Client: The target is the S1 motif domain of small ribosomal subunit protein bS1 from Rhizobium meliloti: GTEVEGEVKNKTEFGLFIGLDGDVDGMVHLSDLDWNRPGEQVIEEFNKGDVVRAVVLDVDVDKERISLGIK

The starting design is a 91-residue minibinder: SPAEARLAELRGYLTPEELELIEEYGDEKMEALRRAAREGDDEGLKDAKMAVIQAVIRELPRRHGPPSHRDVWDVYEYAMVYLPIEAVRNQ

Backbone model:
């Protein structure tokens, strides 16, 4: 449940890569972009450079990966 | 080198199919990657890398269904390291 804010650094067809504080990257998978709409439609609403607010869904400390969701 | 050590570590997270796709699409874009690397064109290098990553990710559903969180992360991180290394290997 922690909320974070970051800039979309890269966009792929299946996820957004978000720059977070401390040189750490997070990723919003297609399935986590909007709880009510298909991610394929929602992902078109995001562009590189956009600042987004997201919720931390999971942290993989070993791989330094943070999974994010957008409310 | 540190970059080659990290590449070896990241390679271990991918399936043979993912590695093959990254290599195939990487070869397809290799001229653009090499030109950007030679010219110090950081944005061009990033664009070419992302084109390879997008092509691989687009292909995965045809083989194994929609890519999981792990698949997207593994392909992205490996390709971001692999492609610049290959772009400068033939000097």

How does it sit?

Consultant: All structures and outcomes here are computed, not measured. The binder's third helix lies along target Asn10, Thr12, Glu13 and Phe14, and the following loop reaches target His29. Its fourth helix covers target Phe17 and Met27 and pairs acidic side chains with target Arg65. Binder Tyr13, in the first helix, rests against target Lys63.

Client: Taking that as the parent sequence, is the Pro67→Leu variant a tighter or a looser binder?

Consultant: Looser, by prediction. This loop proline leans on target Phe14 and makes a backbone hydrogen bond to target His29. With leucine, no reliable binding pose emerges, perhaps because the loop needs proline's rigidity.

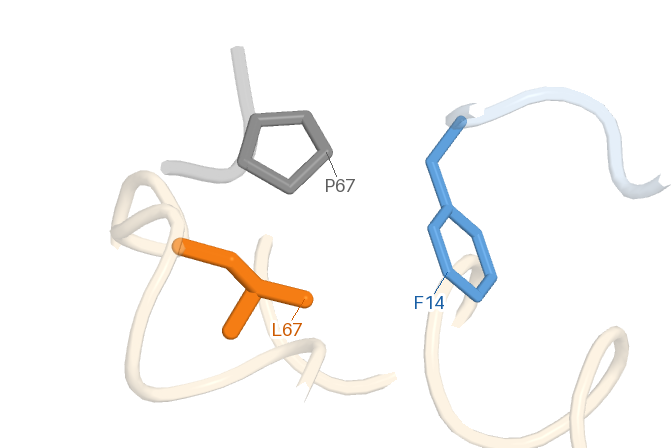
Pro67→Leu beside target Phe14, with the old side chain gray, the new one orange and the target blue. Each close-up shows one of several predicted models, with close polar atoms joined by dashes; the discussion ignores those that don't recur across predictions.

Client: Is binding impaired by Val72→Phe?

Consultant: Yes, predicted binding is impaired. Binder Val72, in the fourth helix, nestles against target Phe17 and Met27. The variant cannot be placed with confidence, and the ring may be too bulky for that space.

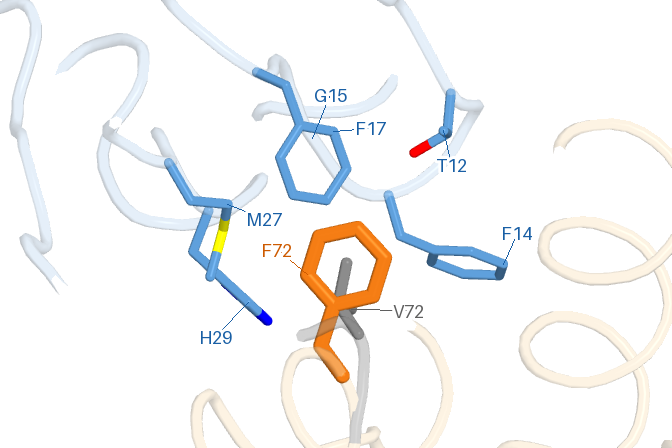
Val72→Phe among target Thr12, Phe14, Phe17, Met27 and His29.

Client: In which direction does His69→Asp + Arg70→Tyr + Asp74→Asn push binding?

Consultant: Downward, as modelled. Binder His69 touches target His29 and hydrogen-bonds to target Asp32, binder Arg70 sits near the like-charged target Lys63, and binder Asp74 forms a salt bridge with target Arg65. The variant's pose is uncertain. An acid facing Asp32 or the missing bridge could hurt, but no single change can be blamed.

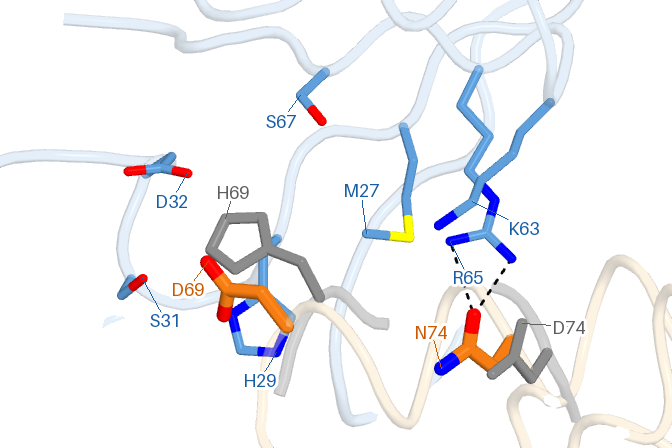
His69→Asp + Asp74→Asn near target His29, Asp32, Lys63 and Arg65.

Client: Does Trp73→Phe enhance binding?

Consultant: No, it reduces predicted binding. Binder Trp73 spreads from the fourth helix across target Phe17, Asp25, Gly26, Met27 and Arg65. Phenylalanine yields no dependable pose, suggesting that a smaller ring cannot cover this patch.

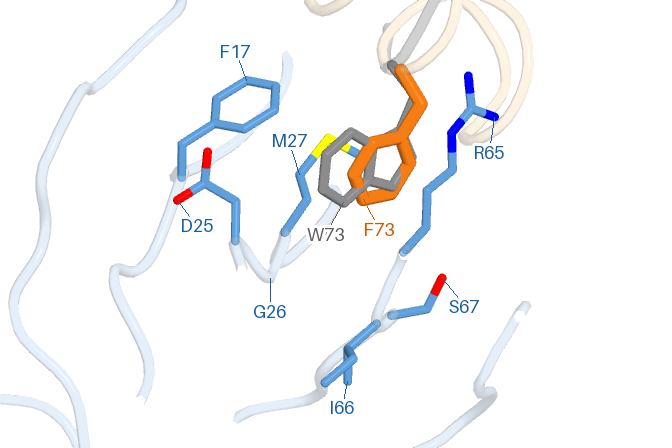
Trp73→Phe against target Phe17, Asp25, Gly26, Met27 and Arg65.

Client: Does Pro67→Glu make a tighter or a looser binder?

Consultant: A looser one is predicted, with no clear placement on the target. A flexible, charged side chain probably replaces neither proline's nonpolar contact with target Phe14 nor its restraint on the loop.

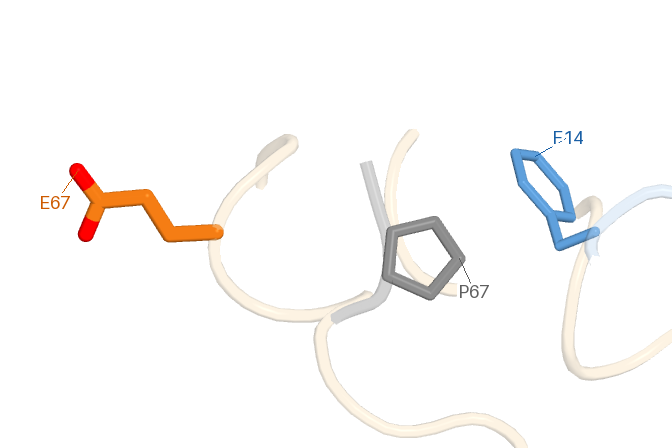
Pro67→Glu laid onto the parent sequence's pose, beside target Phe14.

Client: Is binding impaired by Tyr76→Leu?

Consultant: Yes, according to the prediction. Binder Tyr76, in the fourth helix, lies against target Asn10 and Phe17 and hydrogen-bonds to Asn10. Leucine has neither ring nor hydroxyl, which may be why the variant finds no convincing pose.

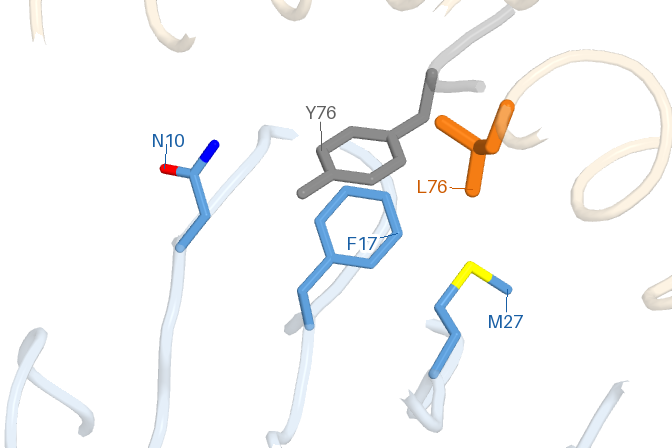
Tyr76→Leu near target Asn10, Phe17 and Met27.

Client: Which way does Trp73→Arg push binding?

Consultant: Downward in the model, and the pose becomes uncertain. Arginine would bring positive charge near target Arg65, but since phenylalanine also loses, the likelier common cause is the absence of tryptophan's broad aromatic face.

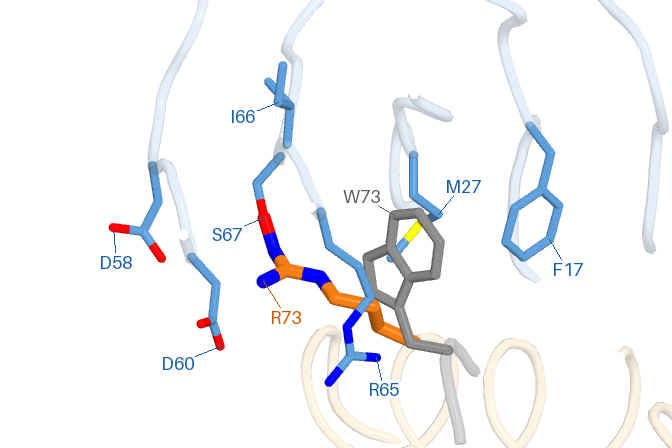
Trp73→Arg with target Phe17, Met27, Asp58, Asp60 and Arg65.

Client: Does Ser68→Glu enhance binding?

Consultant: No, computed binding falls. This loop serine only grazes target His29, yet the variant has no trustworthy pose. So slight a contact doesn't explain the loss.

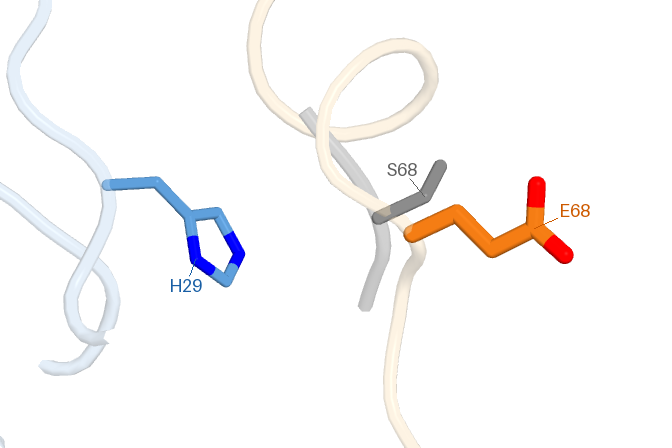
Ser68→Glu beside target His29.

Client: Is the Pro61→Ala variant tighter or looser?

Consultant: Tighter, by prediction, so Ala61 joins the parent sequence. Both residues touch target Phe14, so the contacts offer no explanation. The position lies in the binder's third helix, where alanine may allow a more regular backbone than proline.

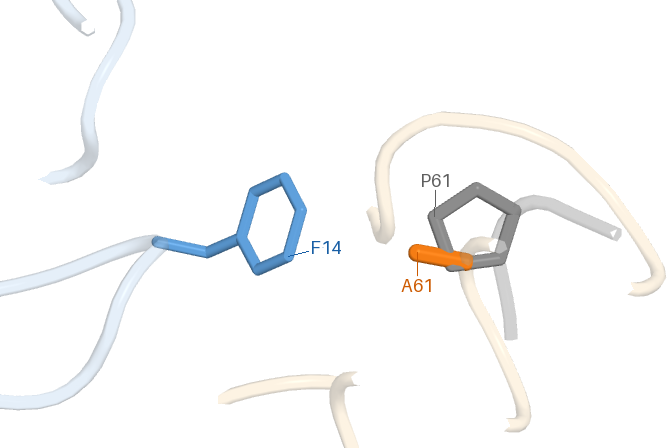
Pro61→Ala beside target Phe14.

Client: Is binding impaired by Glu77→Asp?

Consultant: Yes, it is predicted to suffer. Either acid forms a salt bridge from the fourth helix to target Arg65, but binder Lys46 loses its hydrogen bond to the backbone of target Lys9. The shorter side chain may shift the binder as it reaches for Arg65.

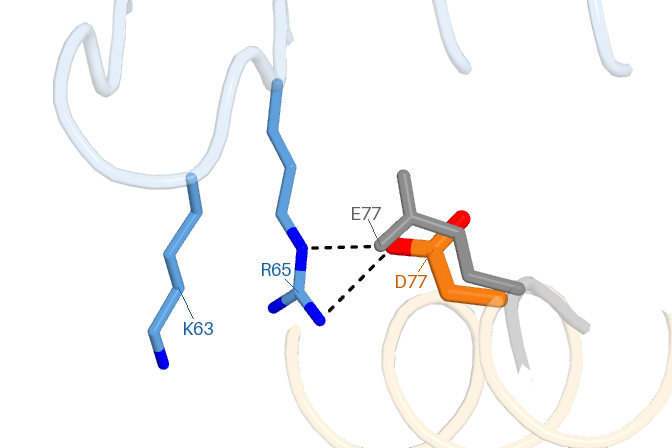
Glu77→Asp near target Lys63 and Arg65.

Client: In which direction does Ile57→Leu push binding?

Consultant: Sharply upward in the prediction, and Leu57 is carried forward. Both isomers lie against target Thr12 and Phe14. Leucine branches farther from the backbone, which may fit that surface and the third helix better, though the unchanged contacts don't account for so large a gain.

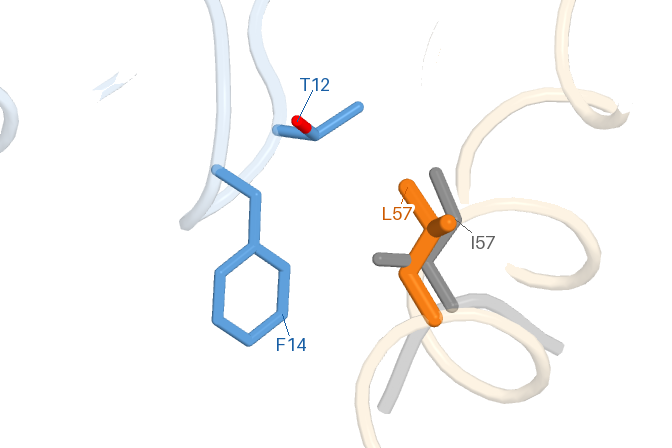
Ile57→Leu against target Thr12 and Phe14.

Client: Does Leu57→Arg enhance binding?

Consultant: No, it greatly reduces predicted binding. Arginine still touches target Phe14 but leaves Thr12, and binder Arg70 comes close to the like-charged target Lys63. The site seems to prefer a nonpolar side chain of leucine's shape.

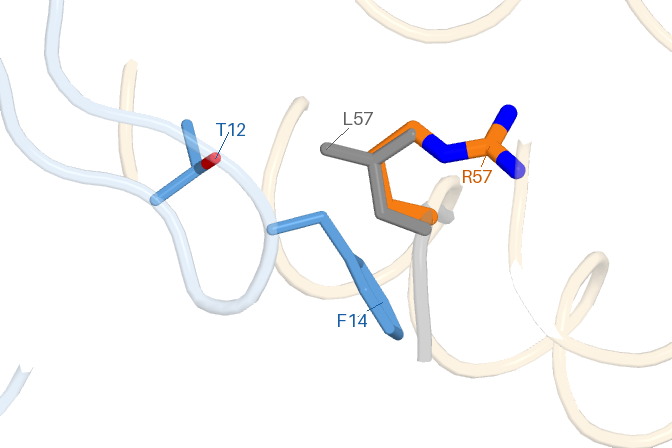
Leu57→Arg near target Thr12 and Phe14.

Client: Is Lys29→Leu + Lys46→Asn + Pro84→Gly tighter or looser than the parent sequence?

Consultant: Tighter, as computed, and all three changes are kept. In the third helix, binder Lys46 sits near the similarly charged target Lys48, whereas Asn46 hydrogen-bonds to target Asn10. The gain comes despite binder Glu43 losing its salt bridge to Lys48. Binder positions 29 and 84 have no consistent target contact, but this variant alone cannot assign credit.

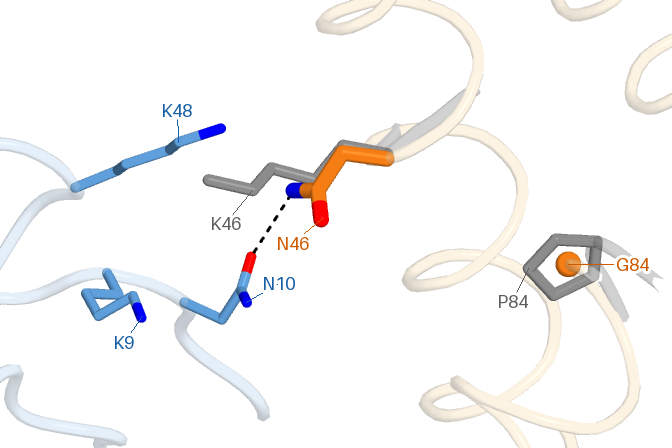
Lys46→Asn + Pro84→Gly, with target Lys9, Asn10 and Lys48.

Client: Is binding impaired by Gln54→Asn?

Consultant: No, predicted binding is about the same, and Gln54 stays. Asparagine keeps the contact with target Thr12 and the hydrogen bond to the backbone of target Glu13. It gives up glutamine's packing and additional hydrogen bond with Glu13, which apparently add little.

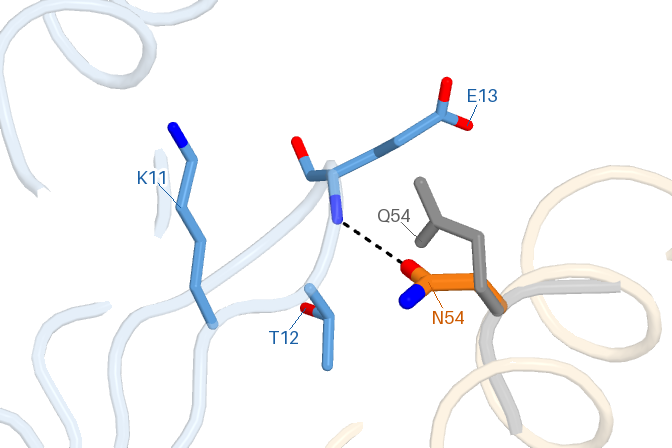
Gln54→Asn near target Lys11, Thr12 and Glu13.

Client: Which way does the reversal Gly84→Pro push binding?

Consultant: Nowhere much; the prediction stays put, and Gly84 remains. Neither residue holds a contact with the target from this part of the fourth helix.

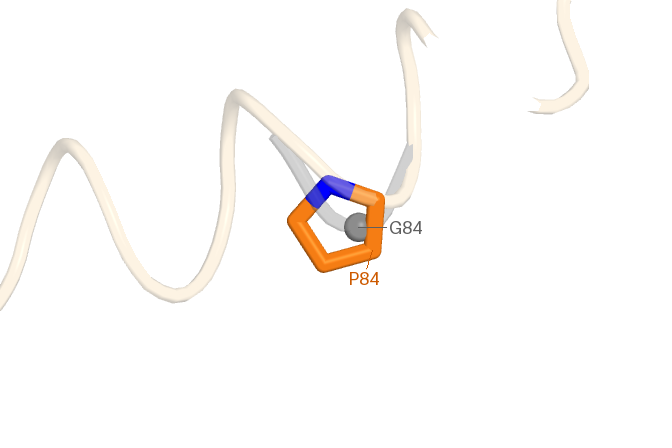
Gly84→Pro, with no target residue close enough to draw.

Client: Does the reversal Leu29→Lys enhance binding?

Consultant: No, modelled binding is essentially unaltered, and Leu29 remains. This second-helix position has no lasting target contact either way. With both reversals neutral, Asn46 is the likeliest source of the triple change's gain.

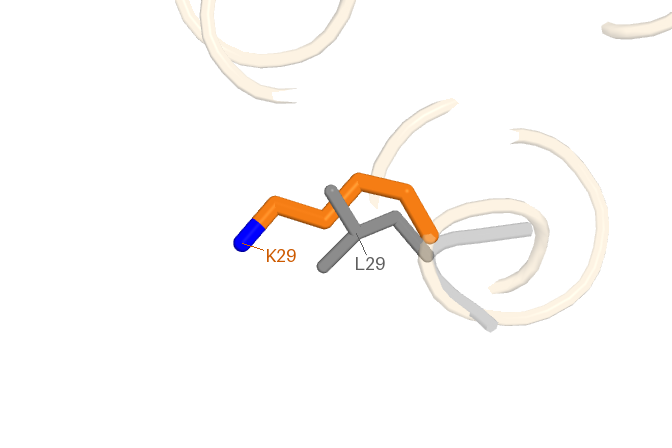
Leu29→Lys, with no target residue near enough to show.

Client: Is Asn46→Gln + Gln54→Tyr + Arg58→Leu tighter or looser?

Consultant: Far looser, by prediction. Binder Gln46 still hydrogen-bonds to target Asn10. Binder Tyr54 touches target Thr12 and Glu13 and hydrogen-bonds to Glu13, but the bond to that residue's backbone is gone. Binder Leu58 trades arginine's packing and salt bridge with Glu13 for contact with target Phe14. A weaker hold on Glu13 is a plausible cause, though the changes aren't separated.

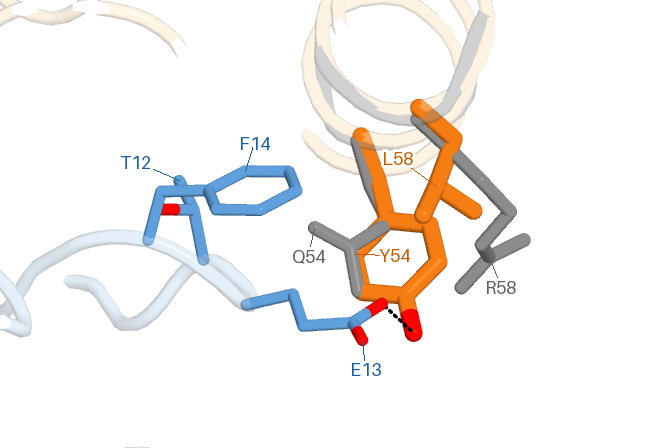
Gln54→Tyr + Arg58→Leu beside target Thr12, Glu13 and Phe14.

Client: Is binding impaired by Ile53→Gln?

Consultant: Yes, it is expected to weaken. Either residue merely brushes target Thr12, but with glutamine, binder Leu57 loses its own contact with Thr12. Ile53, a helical turn away, may help hold that leucine in place.

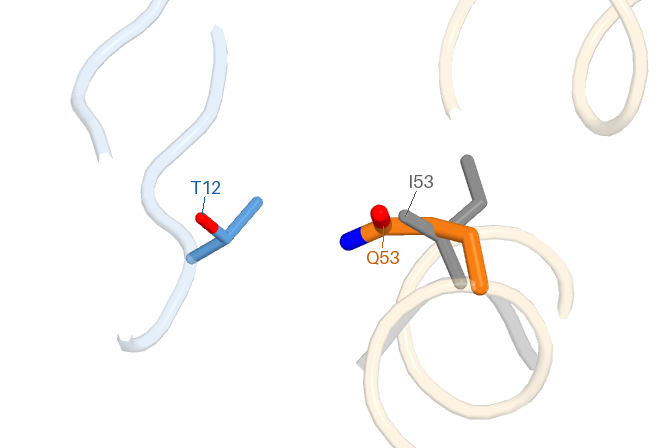
Ile53→Gln near target Thr12.

Client: In which direction does Pro67→Tyr push binding?

Consultant: Steeply downward, as modelled. The backbone hydrogen bond to target His29 survives, but the contact with target Phe14 disappears. Binder His69 now touches target Met27 and binder Asp74 gains a salt bridge to target Lys63, without making up the loss. As with leucine and glutamate, proline's compact, rigid ring seems to be what is missed.

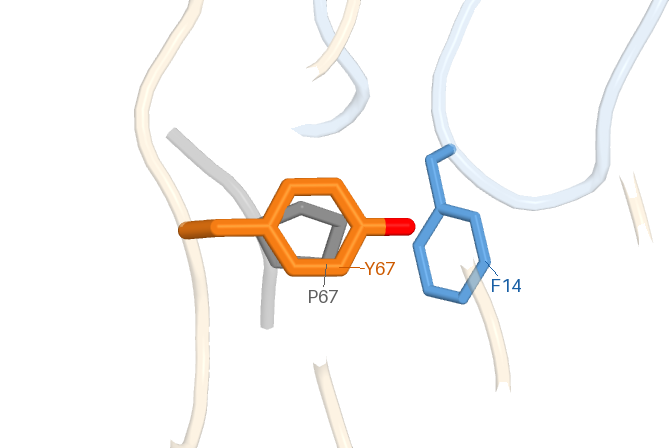
Pro67→Tyr beside target Phe14.

Client: Which design is best overall?

Consultant: The one carrying Lys29→Leu + Lys46→Asn + Ile57→Leu + Pro61→Ala + Pro84→Gly. It has a confidently modelled interface and is predicted to bind far better than the start. Its sequence is: SPAEARLAELRGYLTPEELELIEEYGDELMEALRRAAREGDDEGLNDAKMAVIQAVLRELARRHGPPSHRDVWDVYEYAMVYLGIEAVRNQ

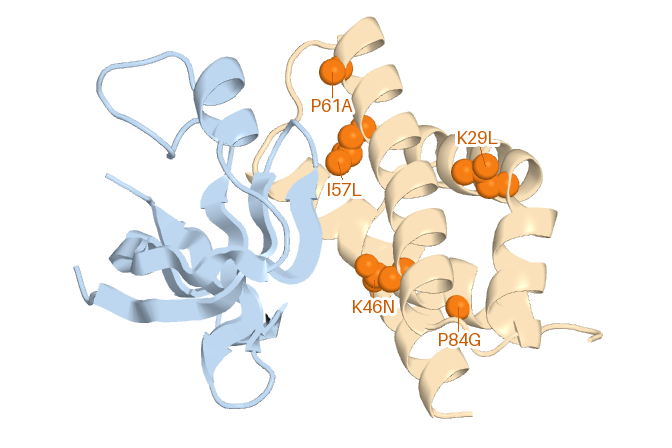
The whole final complex, with the target pale blue, the binder pale orange and side chains that differ from the start as orange spheres.

Client: What does this target want from a binder?

Consultant: The predictions favor closely fitted nonpolar and aromatic side chains. Over target Phe17 and Met27, that means a small Val72 and a broad Trp73 on the binder, with Tyr76 linking target Phe17 and Asn10. Around target Thr12 and Phe14, they favor binder Leu57 with Ile53 beside it, alanine at 61 in the helix and proline at 67 in the loop.

Among polar contacts, they favor a neutral binder Asn46 facing target Asn10, and Glu77 reaching target Arg65. Binder Arg58, His69 and Asp74 look worth keeping for target Glu13, Asp32 and Arg65 respectively, though that evidence comes from combined changes. Binder position 54 accepts either glutamine or asparagine, and positions 29 and 84 seem to matter little.

They disfavor replacing binder Pro67, Trp73 or Tyr76, putting a bulky ring at 72, shortening Glu77, making 53 polar, or adding charge at 57 or 68.